# Designing a nanobody against a Massilia DUF600 protein

The target is a DUF600 domain-containing protein from an unclassified Massilia, and the sequence used here may be a single domain of it. The binder is a nanobody (VHH) of 117 residues. None of these nanobodies has been made or tested, so every structure and every effect on binding is a prediction.

Target sequence: MNQTMSEEFYQKIGSEALSWVEDYGGKMLVYAELDDGFIAASMVYESKTPGEATFKFCPSELQDVITSFWENWNKTAGNKTWKVLIYLINSDDFSIDLIYPDQIDPNETATDRRTRIFKSHFPSSRIDYSDPELDDDN

Starting nanobody: QVQLAESGGGLVQPGGSLRLSCSASGGTNGILSMGWYRQAPGKQRELVASIRVLIAEGTNYADSVKGRFTISRDNVEKRVYLEMNNLKPEDTAVYYCNAKILRLEYWGQGTQVTVSS

Computed backbone of the complex, before any changes:
């Protein structure tokens, strides 16, 4: 068995992320950092306008799918716990990079790491950070 | 889960026209492309036409239908159309609507098109 469960999660993450974008140009990166009882997930996607990209925090629905993947991964014998998920969608396909704790620079903040990774994948785009806040329930 | 429903098939004489319609329902916001495939008895299913939905527009046609068939979409509803003109007996097949989200494909039940004198 070639990790059919992991492929199912990869498809779910991408499909959920795509359901939350508007004016989408065909490239998206989801960045998620996880620990016990913690997830911080954000995404950047290109607009249909060349050179324009949008930042947003991942909706709770997407964070739940990613958390489920992380929990299921940790329950699988032989799997080492990863800390950062980098999920890239380009046109009609995706790629995954899992970053483990020993690959993380302890002197880099999570925010700086996320920003660096977004910039490296979107080097020619202006990223619009204008919608950063999660809604409260007032 | 995406559900696809085709309509517009039927019996038509050579040289005639038909318009197929396909609607998508369910989790449709992530659909990247939609299209039409056909399968004649004893043959493999083949692409007829496809159209990009979520990303930059683009269409693709099988060589055998170029100039005769036109795919289009309704951006408000996840619906695609296939206008089939100058139909020929070799166009006789079951026509299937298809939708793609990343590596997954969804298929309709198919609609029969029969071109016969």
């Amino acid at each position: 068995m070639n990790q059919t469960m992991s492929e199912e999660f990869y498809q779910k993450i991408g499909s959920e992320a795509l359901s939350w974008v508007e004016d989408y140009g065909g490239k998206m990166l989801v960045y998620a950092e996880l620990d016990d009882g913690f997830i911080a997930a954000s995404m950047v996607y290109e607009s249909k306008t060349p050179g324009e990209a949008t930042f947003k925090f991942c909706p709770s629905e997407l964070q739940d799918v990613i958390t489920s993947f992380w929990e299921n991964w940790n329950k699988t014998a032989g799997n080492k716990t990863w800390k950062v998920l980098i999920y890239l969608i380009n046109s009609d396909d995706f790629s995954i990079d899992l970053i483990y704790p020993d690959q993380i620079d302890p002197n880099e903040t999570a925010t700086d790491r996320r920003t660096r990774i977004f910039k490296s994948h979107f080097p020619s785009s202006r990223i619009d950070y204008s919608d950063p806040e999660l809604d409260d329930d007032n | 889960q995406v559900q696809l429903a085709e309509s517009g098939g039927g019996l038509v004489q050579p040289g005639g026209s038909l318009r197929l319609s396909c609607s998508a329902s369910g989790g449709t916001n992530g659909i990247l492309s939609m299209g039409w495939y056909r399968q004649a008895p004893g043959k493999q299913r083949e692409l007829v036409a496809s159209i990009r939905v979520l990303i930059a527009e683009g269409t693709n046609y099988a060589d055998s239908v170029k100039g005769r068939f036109t795919i289009s979409r309704d951006n408000v509803e996840k619906r695609v159309y296939l206008e089939m003109n100058n139909l020929k007996p070799e166009d006789t097949a079951v026509y299937y609507c298809n939708a793609k989200i990343l590596r997954l494909e969804y298929w309709g039940q198919g609609t029969q098109v029969t071109v016969s004198s």

The site combines a helical stretch of the target (Q11, G14, S15, L18, S19), strand residues (Y87, I89, D93, F94) and loop residues (V21, E22, Y24, G25, G26, K48, S91, D92). At the start, the nanobody's CDR1 rests against the helix, CDR2 reaches mainly toward the loops, and CDR3 touches both helix and strand. Residues are numbered sequentially along each chain, with no antibody numbering scheme.

In each round a script changes the parent sequence, meaning the best design up to that point, and the variant is compared with it. All changes are to the nanobody.

1. What happens when L32I and R103G are made together? L32, in CDR1, touches target L18. R103, in CDR3, forms salt bridges with target E7 and D93, lies against D93 and F94, and hydrogen-bonds to the F94 backbone, while its own backbone bonds to Q11. The pair is strongly disfavored by the calculation, and no reliable complex emerges. Losing the whole arginine side chain is a plausible cause, but isoleucine also reshapes position 32, and the effects cannot be separated. The parent sequence stays.

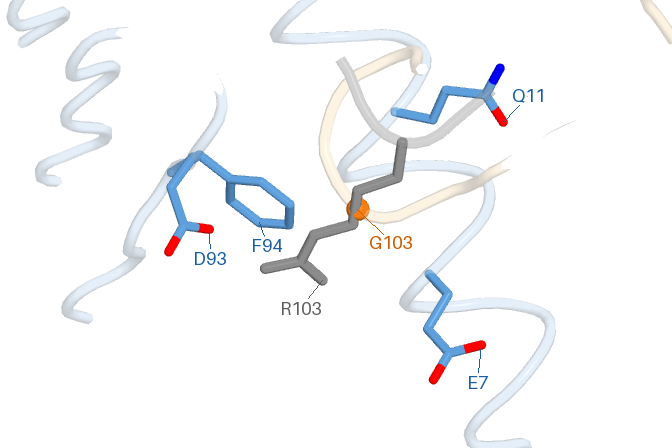
R103G beside target E7, Q11, D93 and F94, with the old side chain in gray, the new one in orange and target residues in blue, as in all the close-ups. Each close-up shows one of several predicted models, with close polar atoms joined by dashes; a bond that most other predictions lack is treated as absent in the text.

2. How does G30D fare in CDR1, where the glycine only grazes target L18 and S19? Predicted binding is greatly reduced, and the nanobody has no dependable placement. Aspartate may be hard to accommodate so close to the target helix, where its charge would be partly shielded from water without a positive partner. G30 is kept.

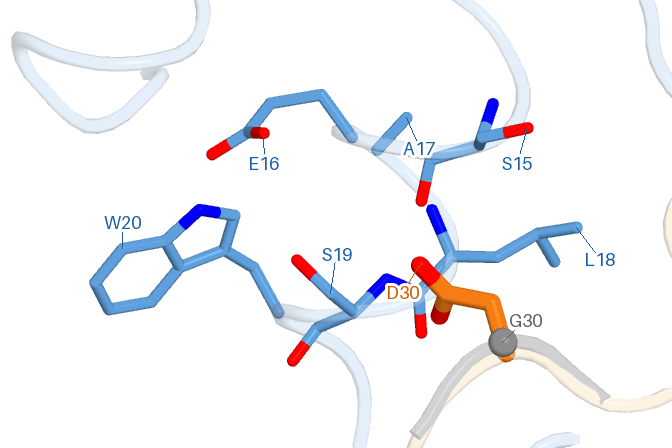
G30D overlaid on the parent's pose, with target residues S15 through W20.

3. What does L104V do to a CDR3 leucine that rests against target Q11? The variant scores above the parent sequence and replaces it. Valine still touches Q11, and nearby nanobody L102 gains a contact with target I89. The shorter side chain may let CDR3 settle more closely into the site.

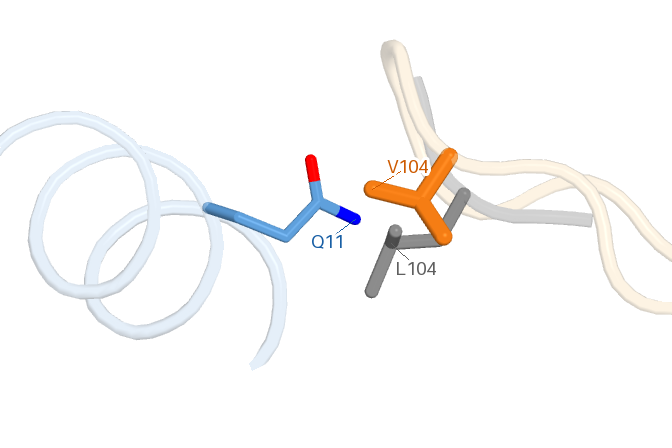
L104V next to target Q11.

4. What follows from L102M? This CDR3 leucine sits between the target's helix and strands, touching G14, L18, I89, D93 and F94. The calculation strongly disfavors methionine and cannot place the variant with confidence. Both residues are hydrophobic, so shape is the likelier issue: a longer, unbranched chain may not fill the space as leucine does. L102 remains.

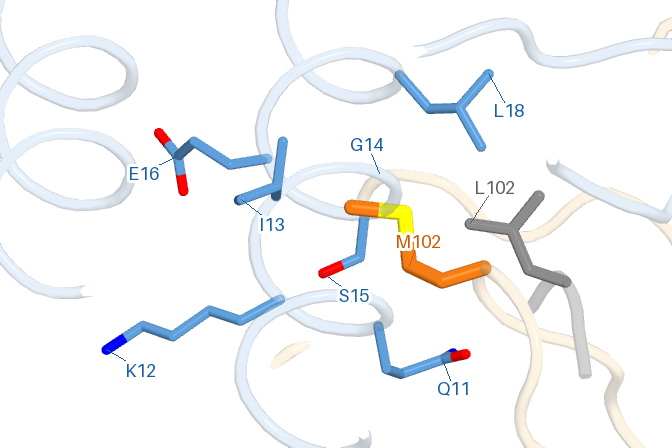
L102M superimposed on the parent's pose, among target Q11 through E16 and L18.

5. How does G30S compare with the glycine, which now brushes target S15, L18 and S19? Predicted binding is improved, and S30 joins the parent sequence. The serine nestles against S15 and hydrogen-bonds to both its side chain and its backbone. Taken with round 2, this suggests room for a small, neutral side chain that can donate a hydrogen bond, which aspartate normally cannot.

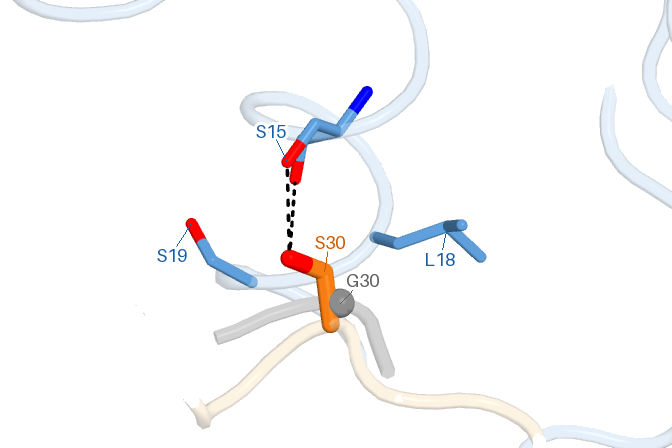
G30S with target S15, L18 and S19.

6. What is the effect of I101K in CDR3? The isoleucine leans on target S15, and its backbone hydrogen-bonds to Q11. The variant scores far below the parent sequence, with no trustworthy binding geometry, and is dropped. Lysine can in principle make the same backbone bond, so the trouble probably lies in replacing a compact, branched side chain with a flexible, charged one against the helix.

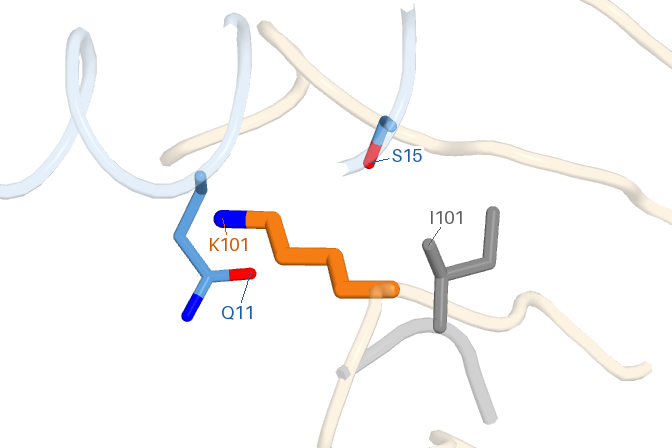
I101K near target Q11 and S15.

7. What comes of L32F, which puts a ring in place of the CDR1 leucine touching target L18? This change is heavily disfavored by the calculation, which leaves the nanobody's position uncertain. A rigid aromatic ring may be too bulky for the space beside L18. The parent sequence keeps L32.

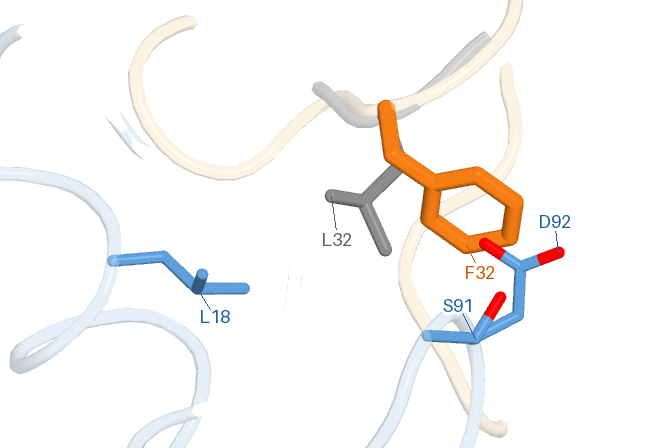
L32F laid over the parent's pose, with target L18, S91 and D92.

8. How do N29S and L102F perform as a pair? N29, in CDR1, touches target S19, while L102 contacts target G14, L18, I89, D93 and F94. Predicted binding is sharply reduced, no convincing complex forms, and neither change is kept. Crowding by phenylalanine would fit the sensitivity seen in round 4, but N29S is not tested alone and its share is unknown.

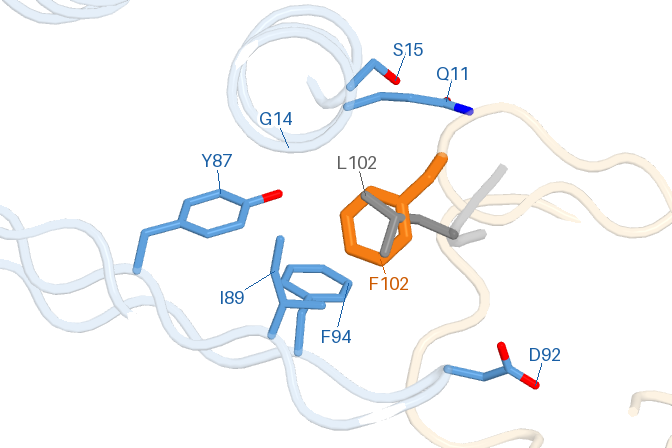
L102F among target Q11, G14, S15, Y87, I89, D92 and F94.

9. What about L102I, which swaps the leucine contacting target G14, L18, I89, D93 and F94 for its isomer? It scores far below the parent sequence and yields no reliable arrangement, so leucine stays. Isoleucine has the same size and similar hydrophobicity but branches closer to the backbone. As with methionine, the inference is that this pocket selects for shape.

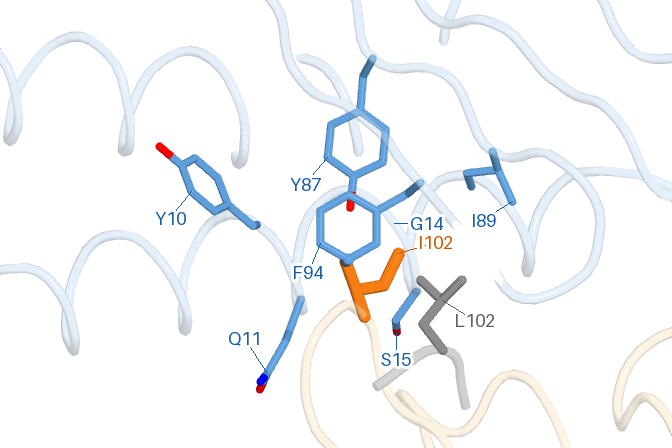
L102I surrounded by target Y10, Q11, G14, S15, Y87, I89 and F94.

10. How does the interface respond to L54K, at a CDR2 leucine lying against target L18 and Y24? Lysine is favored by the calculation and is carried forward. It keeps both contacts and adds hydrogen bonds to the backbone of L18 and V21. Its carbon chain probably stands in for leucine while its amino group reaches carbonyl oxygens near the end of the helix. Elsewhere, nanobody R52 gains a hydrogen bond to target S91, and nanobody S30 trades its bond to the S15 side chain for one to the S19 backbone.

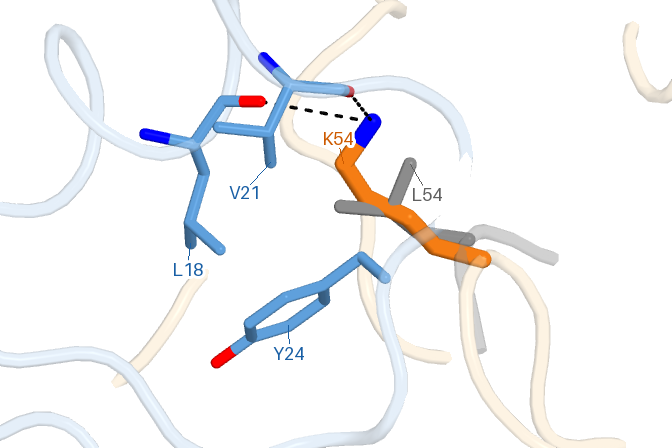
L54K with target L18, V21 and Y24.

11. What do V53I and I55Y do together in CDR2? V53 has no lasting contact with the target, whereas I55 lies along target Y24, G25 and G26. The double variant scores above the parent sequence and takes its place. I53 still makes no consistent contact. Y55 keeps the loop contacts, extends to target S91 and hydrogen-bonds to D92, while nanobody R52 loses its bond to S91 and K54 no longer packs against L18. A flat ring suits a glycine-rich surface, and its hydroxyl suits an aspartate, so tyrosine is the likelier contributor, though neither change is isolated.

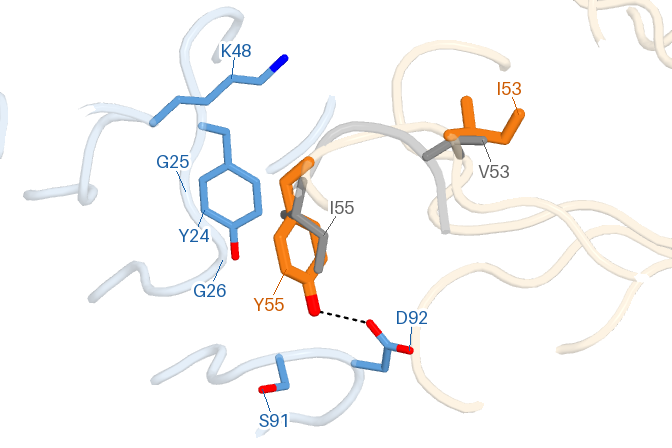
I55Y and V53I, with target Y24, G25, G26, K48, S91 and D92.

12. What happens with R103K, which preserves the positive charge? The arginine now forms a salt bridge with target D93, rests against D93 and F94, and hydrogen-bonds to the F94 backbone, with its own backbone bonded to Q11. Predicted binding is reduced, and R103 is retained. Lysine keeps the salt bridge, the Q11 bond and the F94 packing, but loses the F94 backbone bond and the packing against D93. Nanobody L102 also loses touch with D93. Arginine's broad guanidinium group seems able to serve the acid and the backbone at once, as lysine's smaller tip does not.

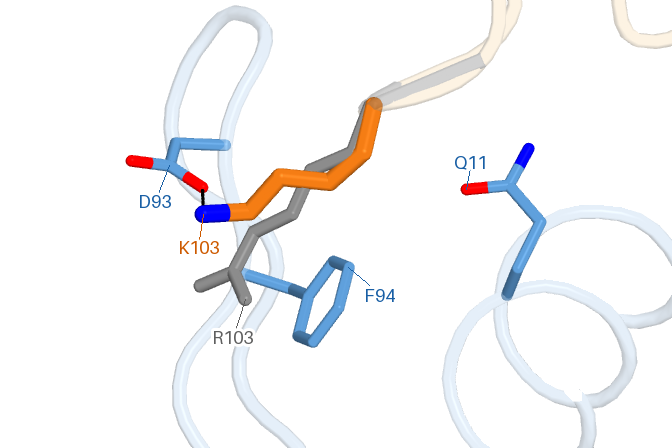
R103K beside target Q11, D93 and F94.

13. And how does R103F fare, replacing the arginine that engages target Q11, D93 and F94 with an aromatic residue? The calculation strongly disfavors it and finds no dependable way to dock it, so the parent sequence stands. Phenylalanine can offer neither a salt bridge nor a side-chain hydrogen bond. Since lysine costs less, charge probably supplies part of what this position needs and arginine's geometry adds more.

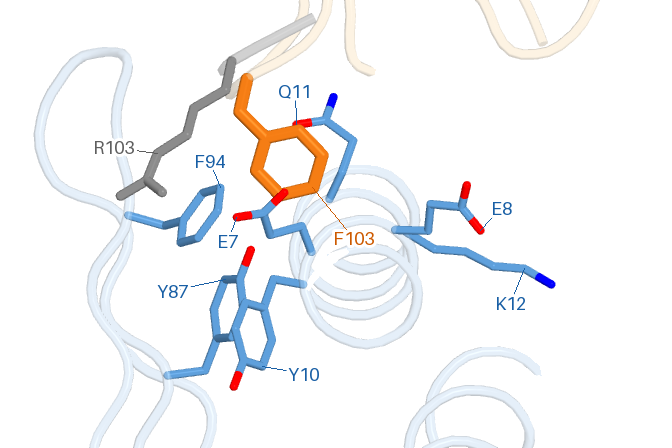
R103F overlaid on the parent's pose, with target E7, E8, Y10, Q11, K12, Y87 and F94.

14. What is the result of R52K, at the CDR2 arginine that forms a salt bridge with target D92? Predicted binding is essentially unchanged, and the parent sequence keeps R52. The lysine makes no persistent contact with the target, so the bridge disappears at little apparent cost. The contacts do not explain why, although a salt bridge exposed to water often contributes little.

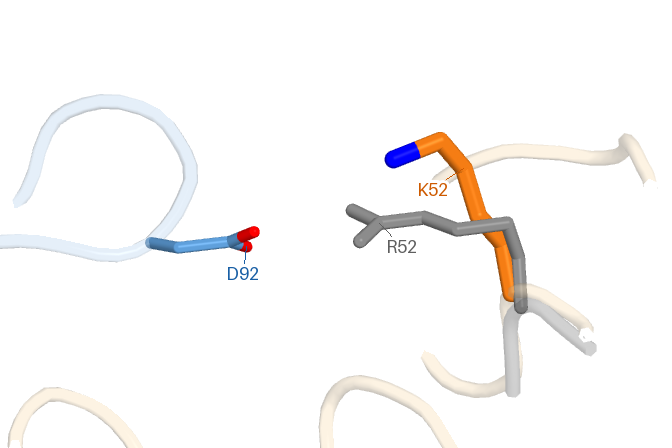
R52K near target D92.

15. How does the combination of Y55F and L102P turn out? Y55 touches target Y24, G25, G26 and S91 and hydrogen-bonds to D92, while L102 contacts target G14, L18, I89, D93 and F94. The variant scores far below the parent sequence, has no credible placement and is discarded. Proline would shorten the side chain in the pocket and constrain the CDR3 backbone, which could be enough. Y55F also removes a hydroxyl, but this round cannot show what that alone costs.

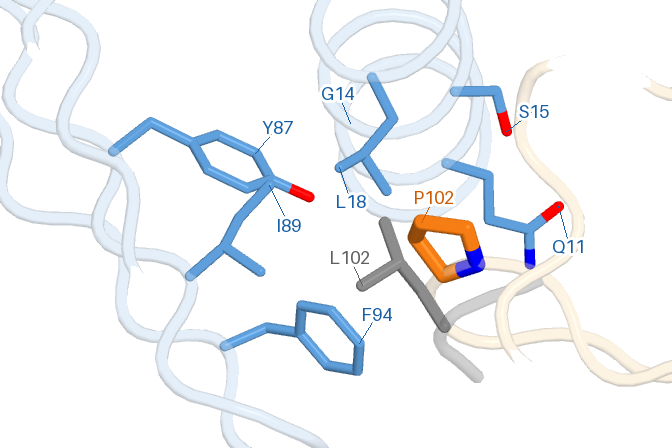
L102P among target Q11, G14, S15, L18, Y87, I89 and F94.

16. What does L32Y do, with the leucine now touching both target L18 and D92? Predicted binding is greatly reduced, and the complex cannot be modelled with confidence. A hydroxyl could in principle bond to D92, yet tyrosine fares poorly just as phenylalanine does, pointing to the ring's bulk as the shared problem. L32 stays.

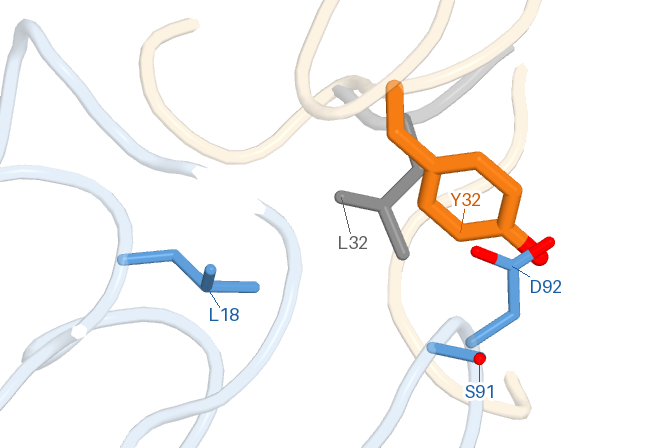
L32Y superimposed on the parent's pose, with target L18, S91 and D92.

The best design overall is the one from round 11, carrying G30S, V53I, L54K, I55Y and L104V. It scores far above the starting nanobody, and its interface is predicted with confidence. In that model the unchanged nanobody N29 also hydrogen-bonds to target E22 and the S19 backbone.

Final nanobody: QVQLAESGGGLVQPGGSLRLSCSASGGTNSILSMGWYRQAPGKQRELVASIRIKYAEGTNYADSVKGRFTISRDNVEKRVYLEMNNLKPEDTAVYYCNAKILRVEYWGQGTQVTVSS

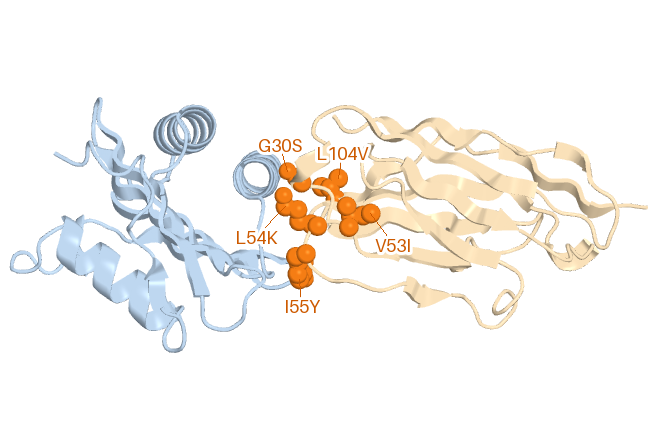
The whole final complex, with the target in pale blue, the nanobody in pale orange and the side chains that differ from the start as orange spheres.

What does this target want from a binder? The predictions favor an interface anchored by CDR3. Position 102 does best with leucine in the pocket lined by target G14, L18, I89 and F94, and position 103 with arginine, which engages both D93 and the F94 backbone. Beside them, the calculation prefers isoleucine to lysine at 101 and valine to leucine at 104.

Around that core, the predictions favor side chains that combine close packing with hydrogen bonds: serine at 30 against the target helix, lysine at 54 reaching the backbone of target L18 and V21, and probably tyrosine at 55, tested together with I53, spanning the target's Y24 to G26 loop and D92. Leucine is preferred at 32, while position 52 accepts either arginine or lysine. The changes to avoid, as modelled, are aromatic rings at 32, aspartate at 30, lysine at 101, loss of the arginine at 103, and even conservative replacements for the leucine at 102.